# Shaping a nanobody against a snail C-type lectin protein

The target, a C-type lectin domain-containing protein from Biomphalaria glabrata: MKYIQLQLIFLSLEILYLGGQRVNLQIKCRKFGYEMQTLRSATKCLSWNRDNVTFTEAKEHCEANGGFLATFKTEDEVALATTSKIWHFWVGLDDMQSQGMYRWHDDGTIAQNVKDIFKFQDMTRRPISADCASFMPSFSSHILTFCDTKAGFVCEIRAAS

The starting nanobody: QVQLVESGGGSVQAGGSLRLSCVASGDGIRINKVGWFRQAPGKEREGVAALFNRDGRTYYADSVKGRFTVSLDNAKNTVYLQMNSLKPEDTALYYCAAALLDEDGEPIGDQFDYWGQGTQVTVSA

Predicted structure:
Amino acid sequence: MKYIQLQLIFLSLEILYLGGQRVNLQIKCRKFGYEMQTLRSATKCLSWNRDNVTFTEAKEHCEANGGFLATFKTEDEVALATTSKIWHFWVGLDDMQSQGMYRWHDDGTIAQNVKDIFKFQDMTRRPISADCASFMPSFSSHILTFCDTKAGFVCEIRAAS
Amino acid sequence: QVQLVESGGGSVQAGGSLRLSCVASGDGIRINKVGWFRQAPGKEREGVAALFNRDGRTYYADSVKGRFTVSLDNAKNTVYLQMNSLKPEDTALYYCAAALLDEDGEPIGDQFDYWGQGTQVTVSA
């Protein structure tokens, strides 16, 4: 009986913690005027920016608001990015730390299956210089782009930041 | 007064070829990025091909890769779409769209803000 009561208390604390994180995200999202989107895989709080800026300018803008360049990893997240009216925009993926090793900005993990991510490019014939990821909704795909190219950008914020 | 004007559309049998042109006109302007887009009846507009003028990098939709080629003549501010091995599924209204620079190399507008009126491509089985 005591183990079942402890498990119920622990489960209740987990539910309260998760509920609190969602409320904190809503508050933070509204504070910055960001758009909240609920997907099957995640809840995302996004700001869509049409201003033409370099990758670094976009990254710094997003970080100044307590966020990061948005990431779109799953099919439903890519579908969300595809709905954008911004024709070409920066996203949070680059190989600036280690050429050929693309890191997601949200969690620092190395992207797997980059040929599936950048499906319109021959990844075996890439230039030596560091590249940054952008997204083109009309192609429903991430695009590798020189980091000093001017494009729109999307910022994302999360509750734990 | 910036204008994009498409031409070269028409009717062709399956397996045939067409070459579309898009002329960007305006004093002191240059093409920064250009894209070809298409819309079939009852479908959403989709990207076909893109070219980034800075380094000549090109991108193609999977459905046209190996059959279509985008190229740019900077002297004429003219972008081309060479369409080979055409299929009935390629039937659509084709648009060019561009991001442009002024004579000082500064962006004019935001993204693909300048669009042509479209040219029809019809491919018979």

The target site includes aromatic residues (Trp87, His88, Phe146), aliphatic ones (Met136, Ile143), and polar or charged ones (Arg50, Asn52, Asp148, Lys150). Numbering is sequential along each chain and follows no antibody scheme. All structures and binding effects here are model predictions, and experiments might disagree.

The starting nanobody cannot be placed reliably on the target. It is the current lead until a mutant improves on it, and only improvements are carried forward.

## The binder's CDR2 and CDR3 loops

What happens when we change arginine 57 to lysine in CDR2?

Result: Predicted affinity is lower. The positive charge survives, but neither design has a dependable pose, so contacts cannot explain the difference.

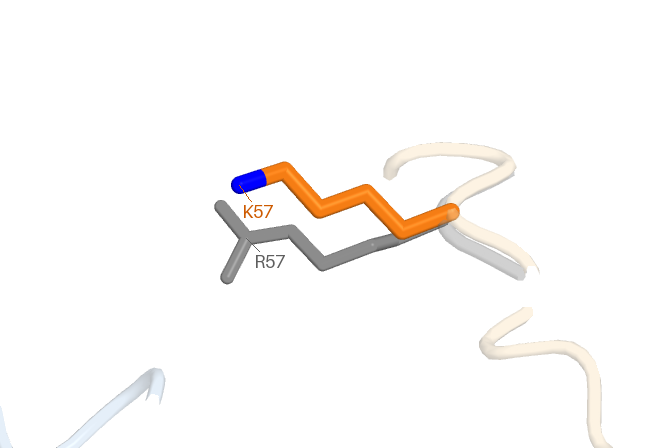
Arginine 57 to lysine, old binder overlaid on the new pose, with the old side chain gray, the new one orange, and no target residue (blue elsewhere) near enough to draw. Throughout, dashed lines are the polar contacts of just the one model drawn; the text counts only contacts that most of the models share.

How does glycine 109 to serine fare in CDR3?

Result: A predicted loss. Serine allows fewer backbone shapes than glycine, though with the binder's placement still uncertain, that explanation is a guess.

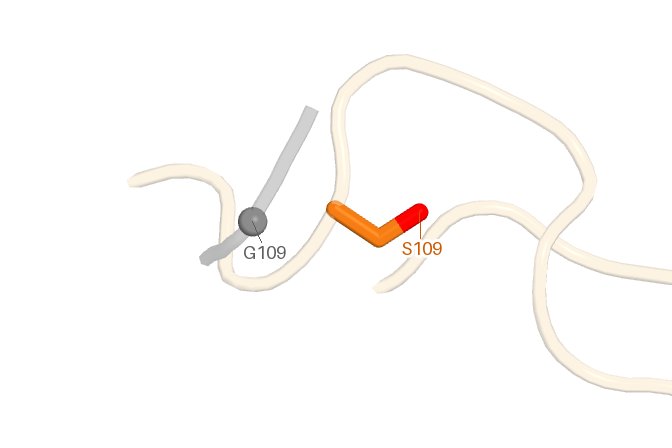
Glycine 109 to serine, with no target residue in range.

What about glutamine 111 to glycine, in the same loop?

Result: Predicted affinity falls. An amide capable of hydrogen bonding is gone, but neither pose is firm enough to identify its partners.

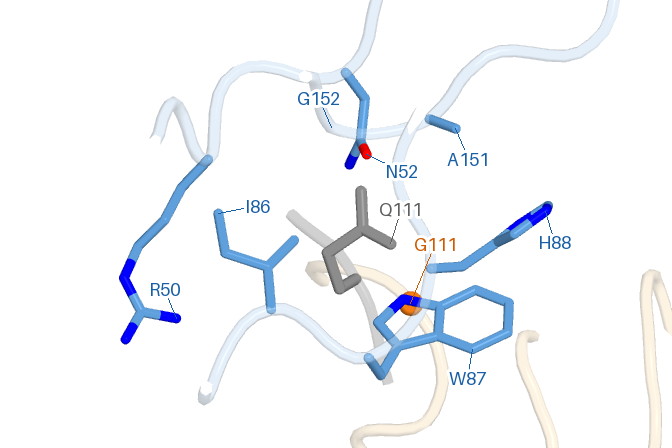
Glutamine 111 to glycine, near target Arg50, Asn52, Trp87 and His88.

And glutamine 111 to arginine?

Result: This too is a predicted loss, without trustworthy contacts. Since both removing and enlarging the side chain cost something, glutamine's size and neutral amide may suit the position.

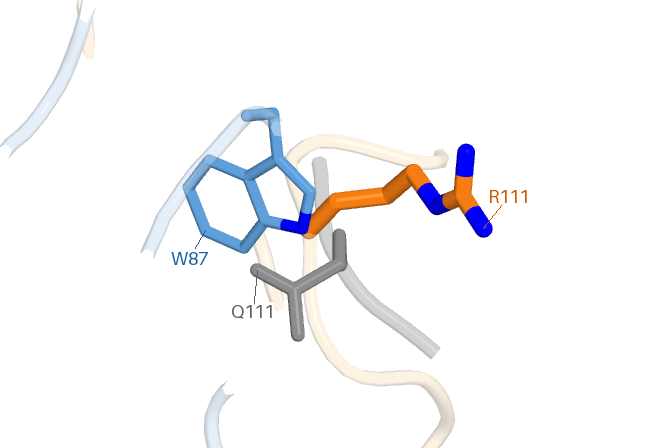
Glutamine 111 to arginine, overlaid in the new pose beside target Trp87.

Back in CDR2, what does phenylalanine 52 to tyrosine do?

Result: The mutant has lower predicted affinity. An added hydroxyl can be costly to bury, but the pose is too uncertain to confirm that here.

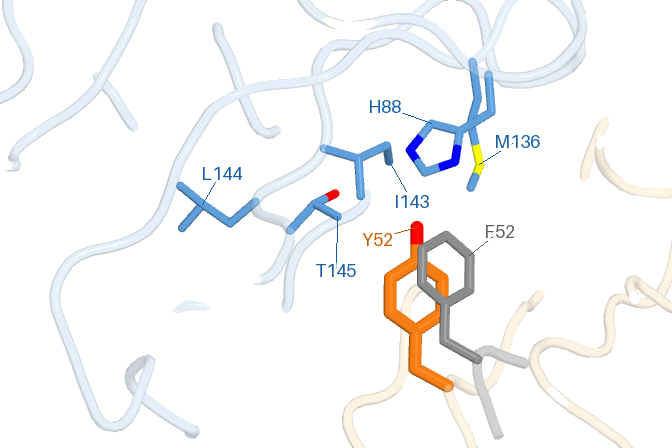
Phenylalanine 52 to tyrosine, near target His88, Met136 and Ile143.

Suppose we change arginine 54 to tyrosine, also in CDR2?

Result: Predicted affinity is about the same. Tyr54 rests against target Asp122 and hydrogen bonds to its backbone, yet these contacts bring no clear advantage.

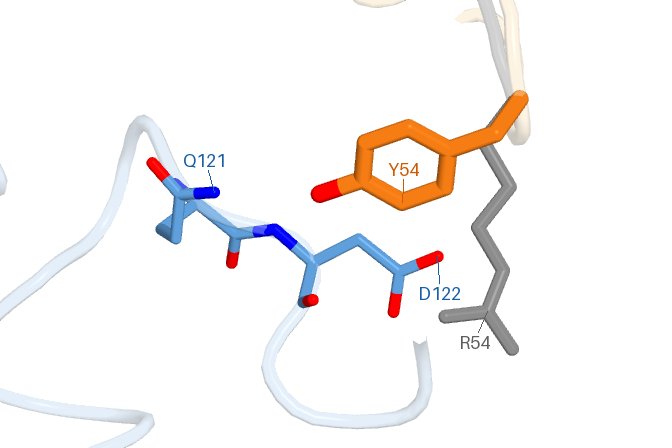
Arginine 54 to tyrosine, overlaid in the new pose beside target Gln121 and Asp122.

What comes of aspartate 110 to glutamate in CDR3?

Result: Little predicted change. The longer acid only grazes target Asn52, and the starting nanobody remains the current lead.

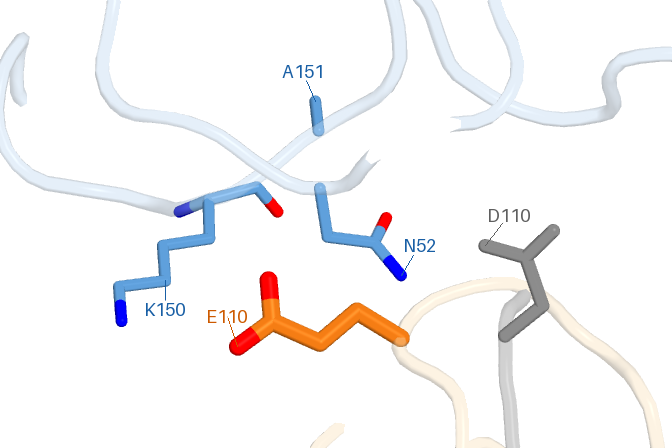
Aspartate 110 to glutamate, overlaid in the new pose near target Asn52, Lys150 and Ala151.

## Around target Trp87 and His88

In CDR1, what is the effect of lysine 33 to tyrosine?

Result: Predicted affinity is higher, and this mutant becomes the current lead. The binder now has a defined pose, with Tyr33 lying against target Trp87 and His88 and hydrogen bonding to the histidine. A ring with a polar tip plausibly suits this aromatic patch better than a flexible, charged chain.

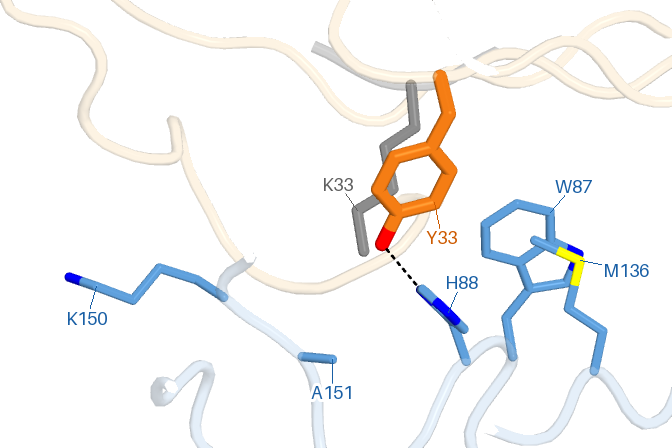
Lysine 33 to tyrosine, near target Trp87, His88 and Lys150.

With Tyr33 in place, how does alanine 99 to phenylalanine fare in CDR3?

Result: Predicted affinity holds roughly level, so Ala99 stays. The alanine has no consistent target partner, whereas Phe99 meets target Asn52, and binder Gln111 gains contact with Trp87. Extra contact need not bring a predicted gain.

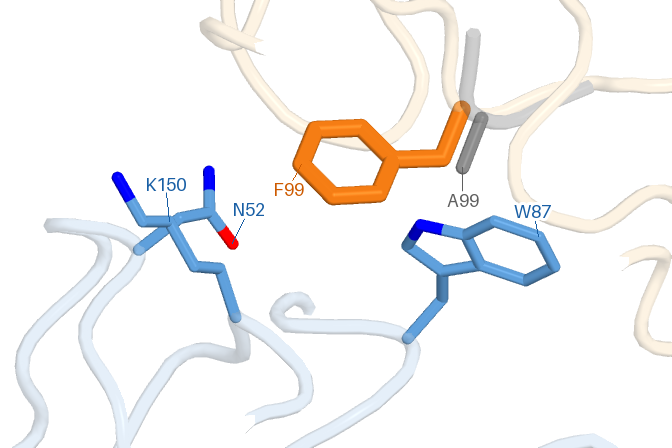
Alanine 99 to phenylalanine, near target Asn52, Trp87 and Lys150.

## The target loops bearing Phe146 and Arg50

What follows from aspartate 55 to phenylalanine in CDR2?

Result: A large predicted loss. Asp55 sits against target Phe146, so another ring might seem a natural partner, yet the mutant no longer docks reliably. Perhaps the small, charged side chain supports the loop's shape.

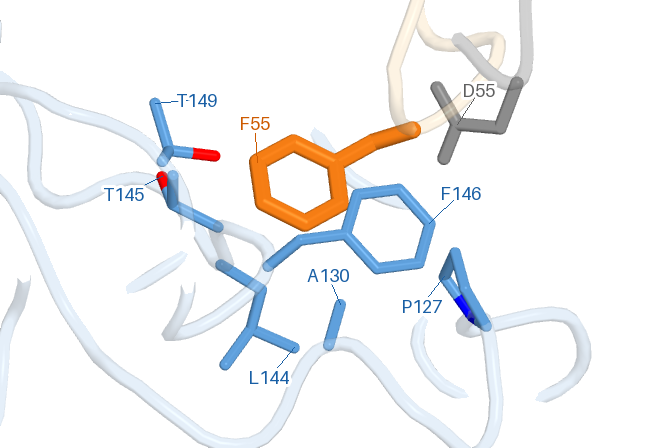
Aspartate 55 to phenylalanine, overlaid in the earlier pose near target Pro127, Leu144 and Phe146.

How about phenylalanine 112 to valine in CDR3?

Result: Predicted affinity is much higher, and Val112 joins Tyr33 in the current lead. Phe112 leans on target Trp87, whereas Val112 lies against Arg50. Binder Ala97 now reaches Trp87, while binder Gln111 contacts target Asn52 and the Gly109 backbone hydrogen bonds to it. The smaller side chain seems to let its neighbours settle onto the target.

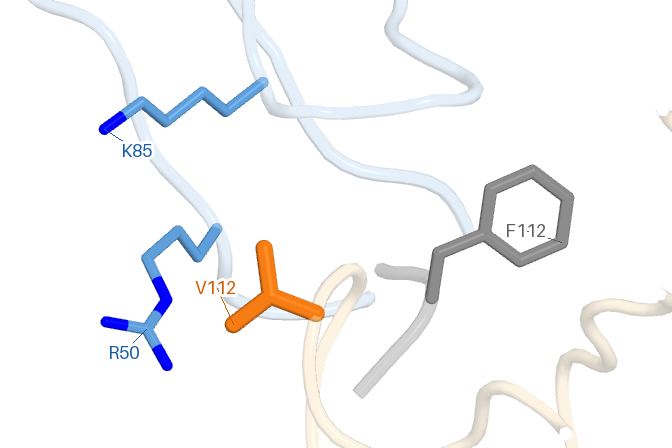
Phenylalanine 112 to valine, overlaid in the new pose near target Arg50 and Lys85.

On this background, what does aspartate 55 to tyrosine do?

Result: It lowers predicted affinity. Tyr55 keeps the contact with target Phe146, but over in CDR3, binder Asp113 loses its salt bridge to target Arg50. Both aromatic substitutions at 55 suggest that bulk here disturbs the wider fit.

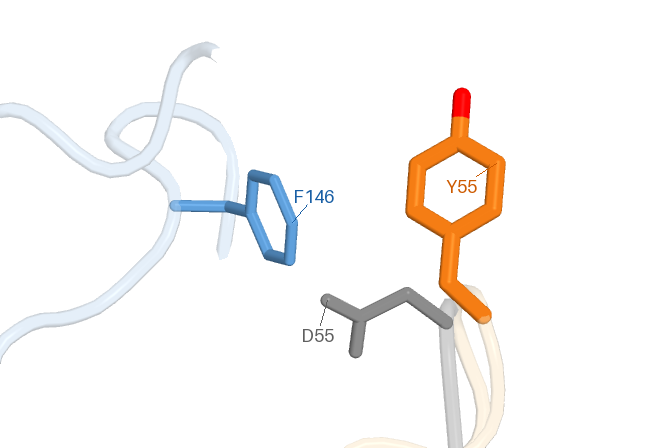
Aspartate 55 to tyrosine, beside target Phe146.

Next door, what if we change arginine 54 to asparagine?

Result: Predicted affinity drops sharply. Arg54 lies along target Phe146 and forms a salt bridge with Asp148, while the short, neutral Asn54 merely brushes Thr149. The binder shifts, and its Phe37, Phe52 and Ala61 meet target Phe139, Trp87 and Phe120, respectively. Tyr33, however, loses its hold on His88, hydrogen bond included, and on Thr149. Arginine probably anchors this pose, a role it may lack in the unsettled starting design, where tyrosine is tolerated.

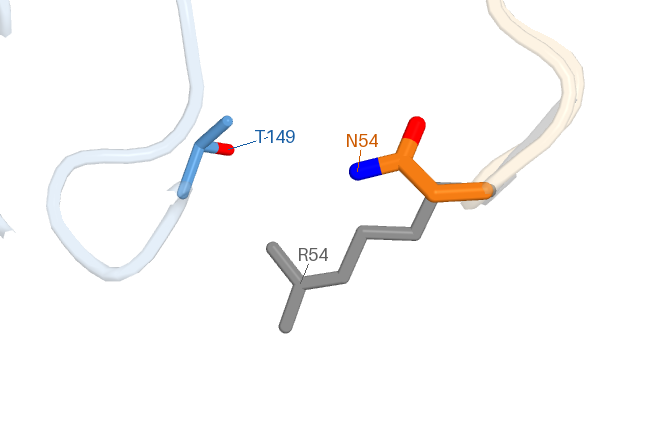
Arginine 54 to asparagine, overlaid in the new pose beside target Thr149.

Where does arginine 57 to glycine take us?

Result: To a large predicted loss. Arg57 nestles against target Pro127 and Phe146 and hydrogen bonds to the Leu144 backbone; with glycine, the pose becomes uncertain. Given the earlier predicted loss with lysine, arginine's reach and flat guanidinium group may matter beyond its charge.

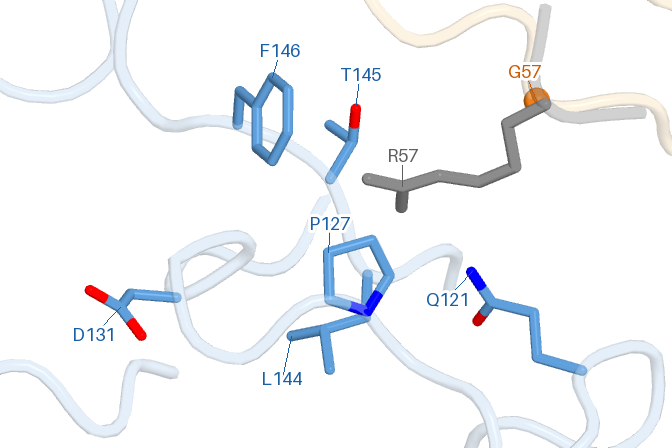
Arginine 57 to glycine, near target Pro127, Leu144 and Phe146.

## CDR1 and the base of CDR3

What happens with tyrosine 33 to threonine?

Result: Predicted affinity is far lower. Tyr33 spans target Trp87, His88, Thr149 and Lys150, hydrogen bonding to His88 and the Lys150 backbone, whereas Thr33 retains only Trp87. CDR3 contacts change too: Val112 picks up target Asn52 and Asp113 picks up Trp87, but Ala97, Gly109 and Asp110 lose their respective contacts with Trp87, Asn52 and Arg50. A hydroxyl apparently needs the ring's reach and surface to be useful here.

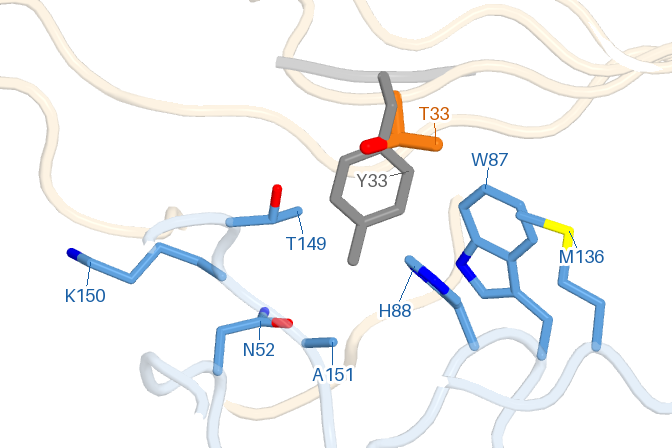
Tyrosine 33 to threonine, near target Trp87, His88, Thr149 and Lys150.

And what of alanine 98 to glycine in CDR3?

Result: The predicted loss is large. Either residue makes only glancing contact with target Trp87, so direct contacts explain little. Binder Gln111 loses its packing against target His88, which hints that alanine helps hold the loop in shape.

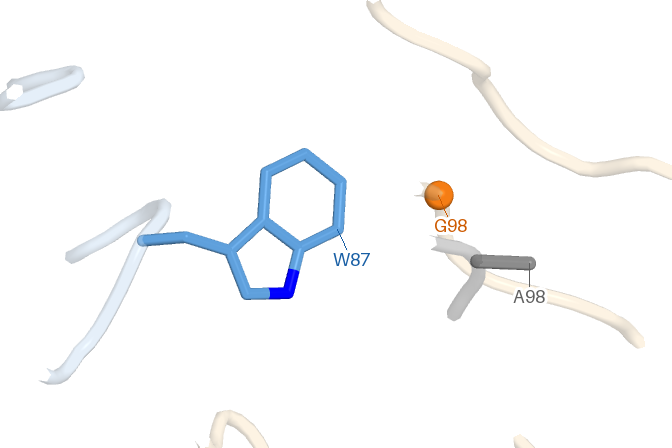
Alanine 98 to glycine, beside target Trp87.

## The whole interface

The best design overall combines lysine 33 to tyrosine with phenylalanine 112 to valine. Its predicted affinity is far higher than the starting nanobody's, and its interface is modelled with confidence.

Its sequence: QVQLVESGGGSVQAGGSLRLSCVASGDGIRINYVGWFRQAPGKEREGVAALFNRDGRTYYADSVKGRFTVSLDNAKNTVYLQMNSLKPEDTALYYCAAALLDEDGEPIGDQVDYWGQGTQVTVSA

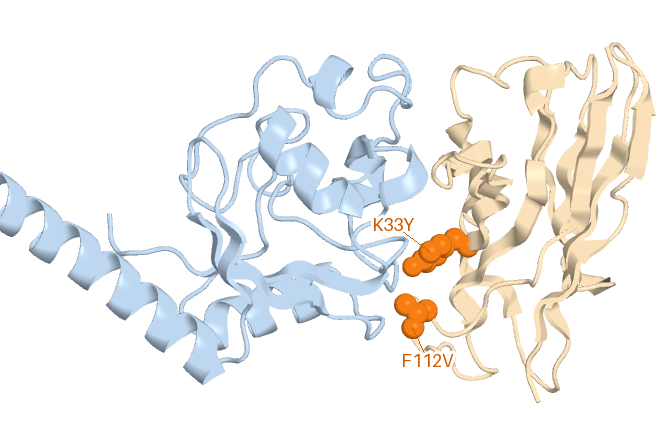
The final complex, target pale blue and binder pale orange, with the substituted Tyr33 and Val112 side chains as orange spheres.

So what does this target want from a binder? The predictions favor a hydrogen-bonding aromatic at binder position 33, facing target Trp87 and His88, and a compact hydrophobic residue at 112, beside target Arg50.

In CDR2, they favor arginines at 54 and 57 and a small acid at 55, all against target Phe146. They also prefer a plain phenyl ring at 52, whose target neighbours include nonpolar Met136 and Ile143.

In CDR3, they favor alanine at 98, glycine at 109 and glutamine at 111, which in the final model hydrogen bonds with target Asn52, Trp87 and the backbones of Arg50 and His88. Binder acids complement the target's positive charges, with Glu106 pairing with Lys150, and Asp110 and Asp113 with Arg50, although no substitution removes these charges to test them. Also untested are binder Tyr59, against target Phe120 and Gln121, and framework Phe37 and Trp115, against Trp87.

The predictions disfavor aromatic bulk at 55 or 112 and shortened side chains at 33, 54, 57 or 111. They also caution against trimming a residue such as Ala98 simply because it makes so little contact with the target.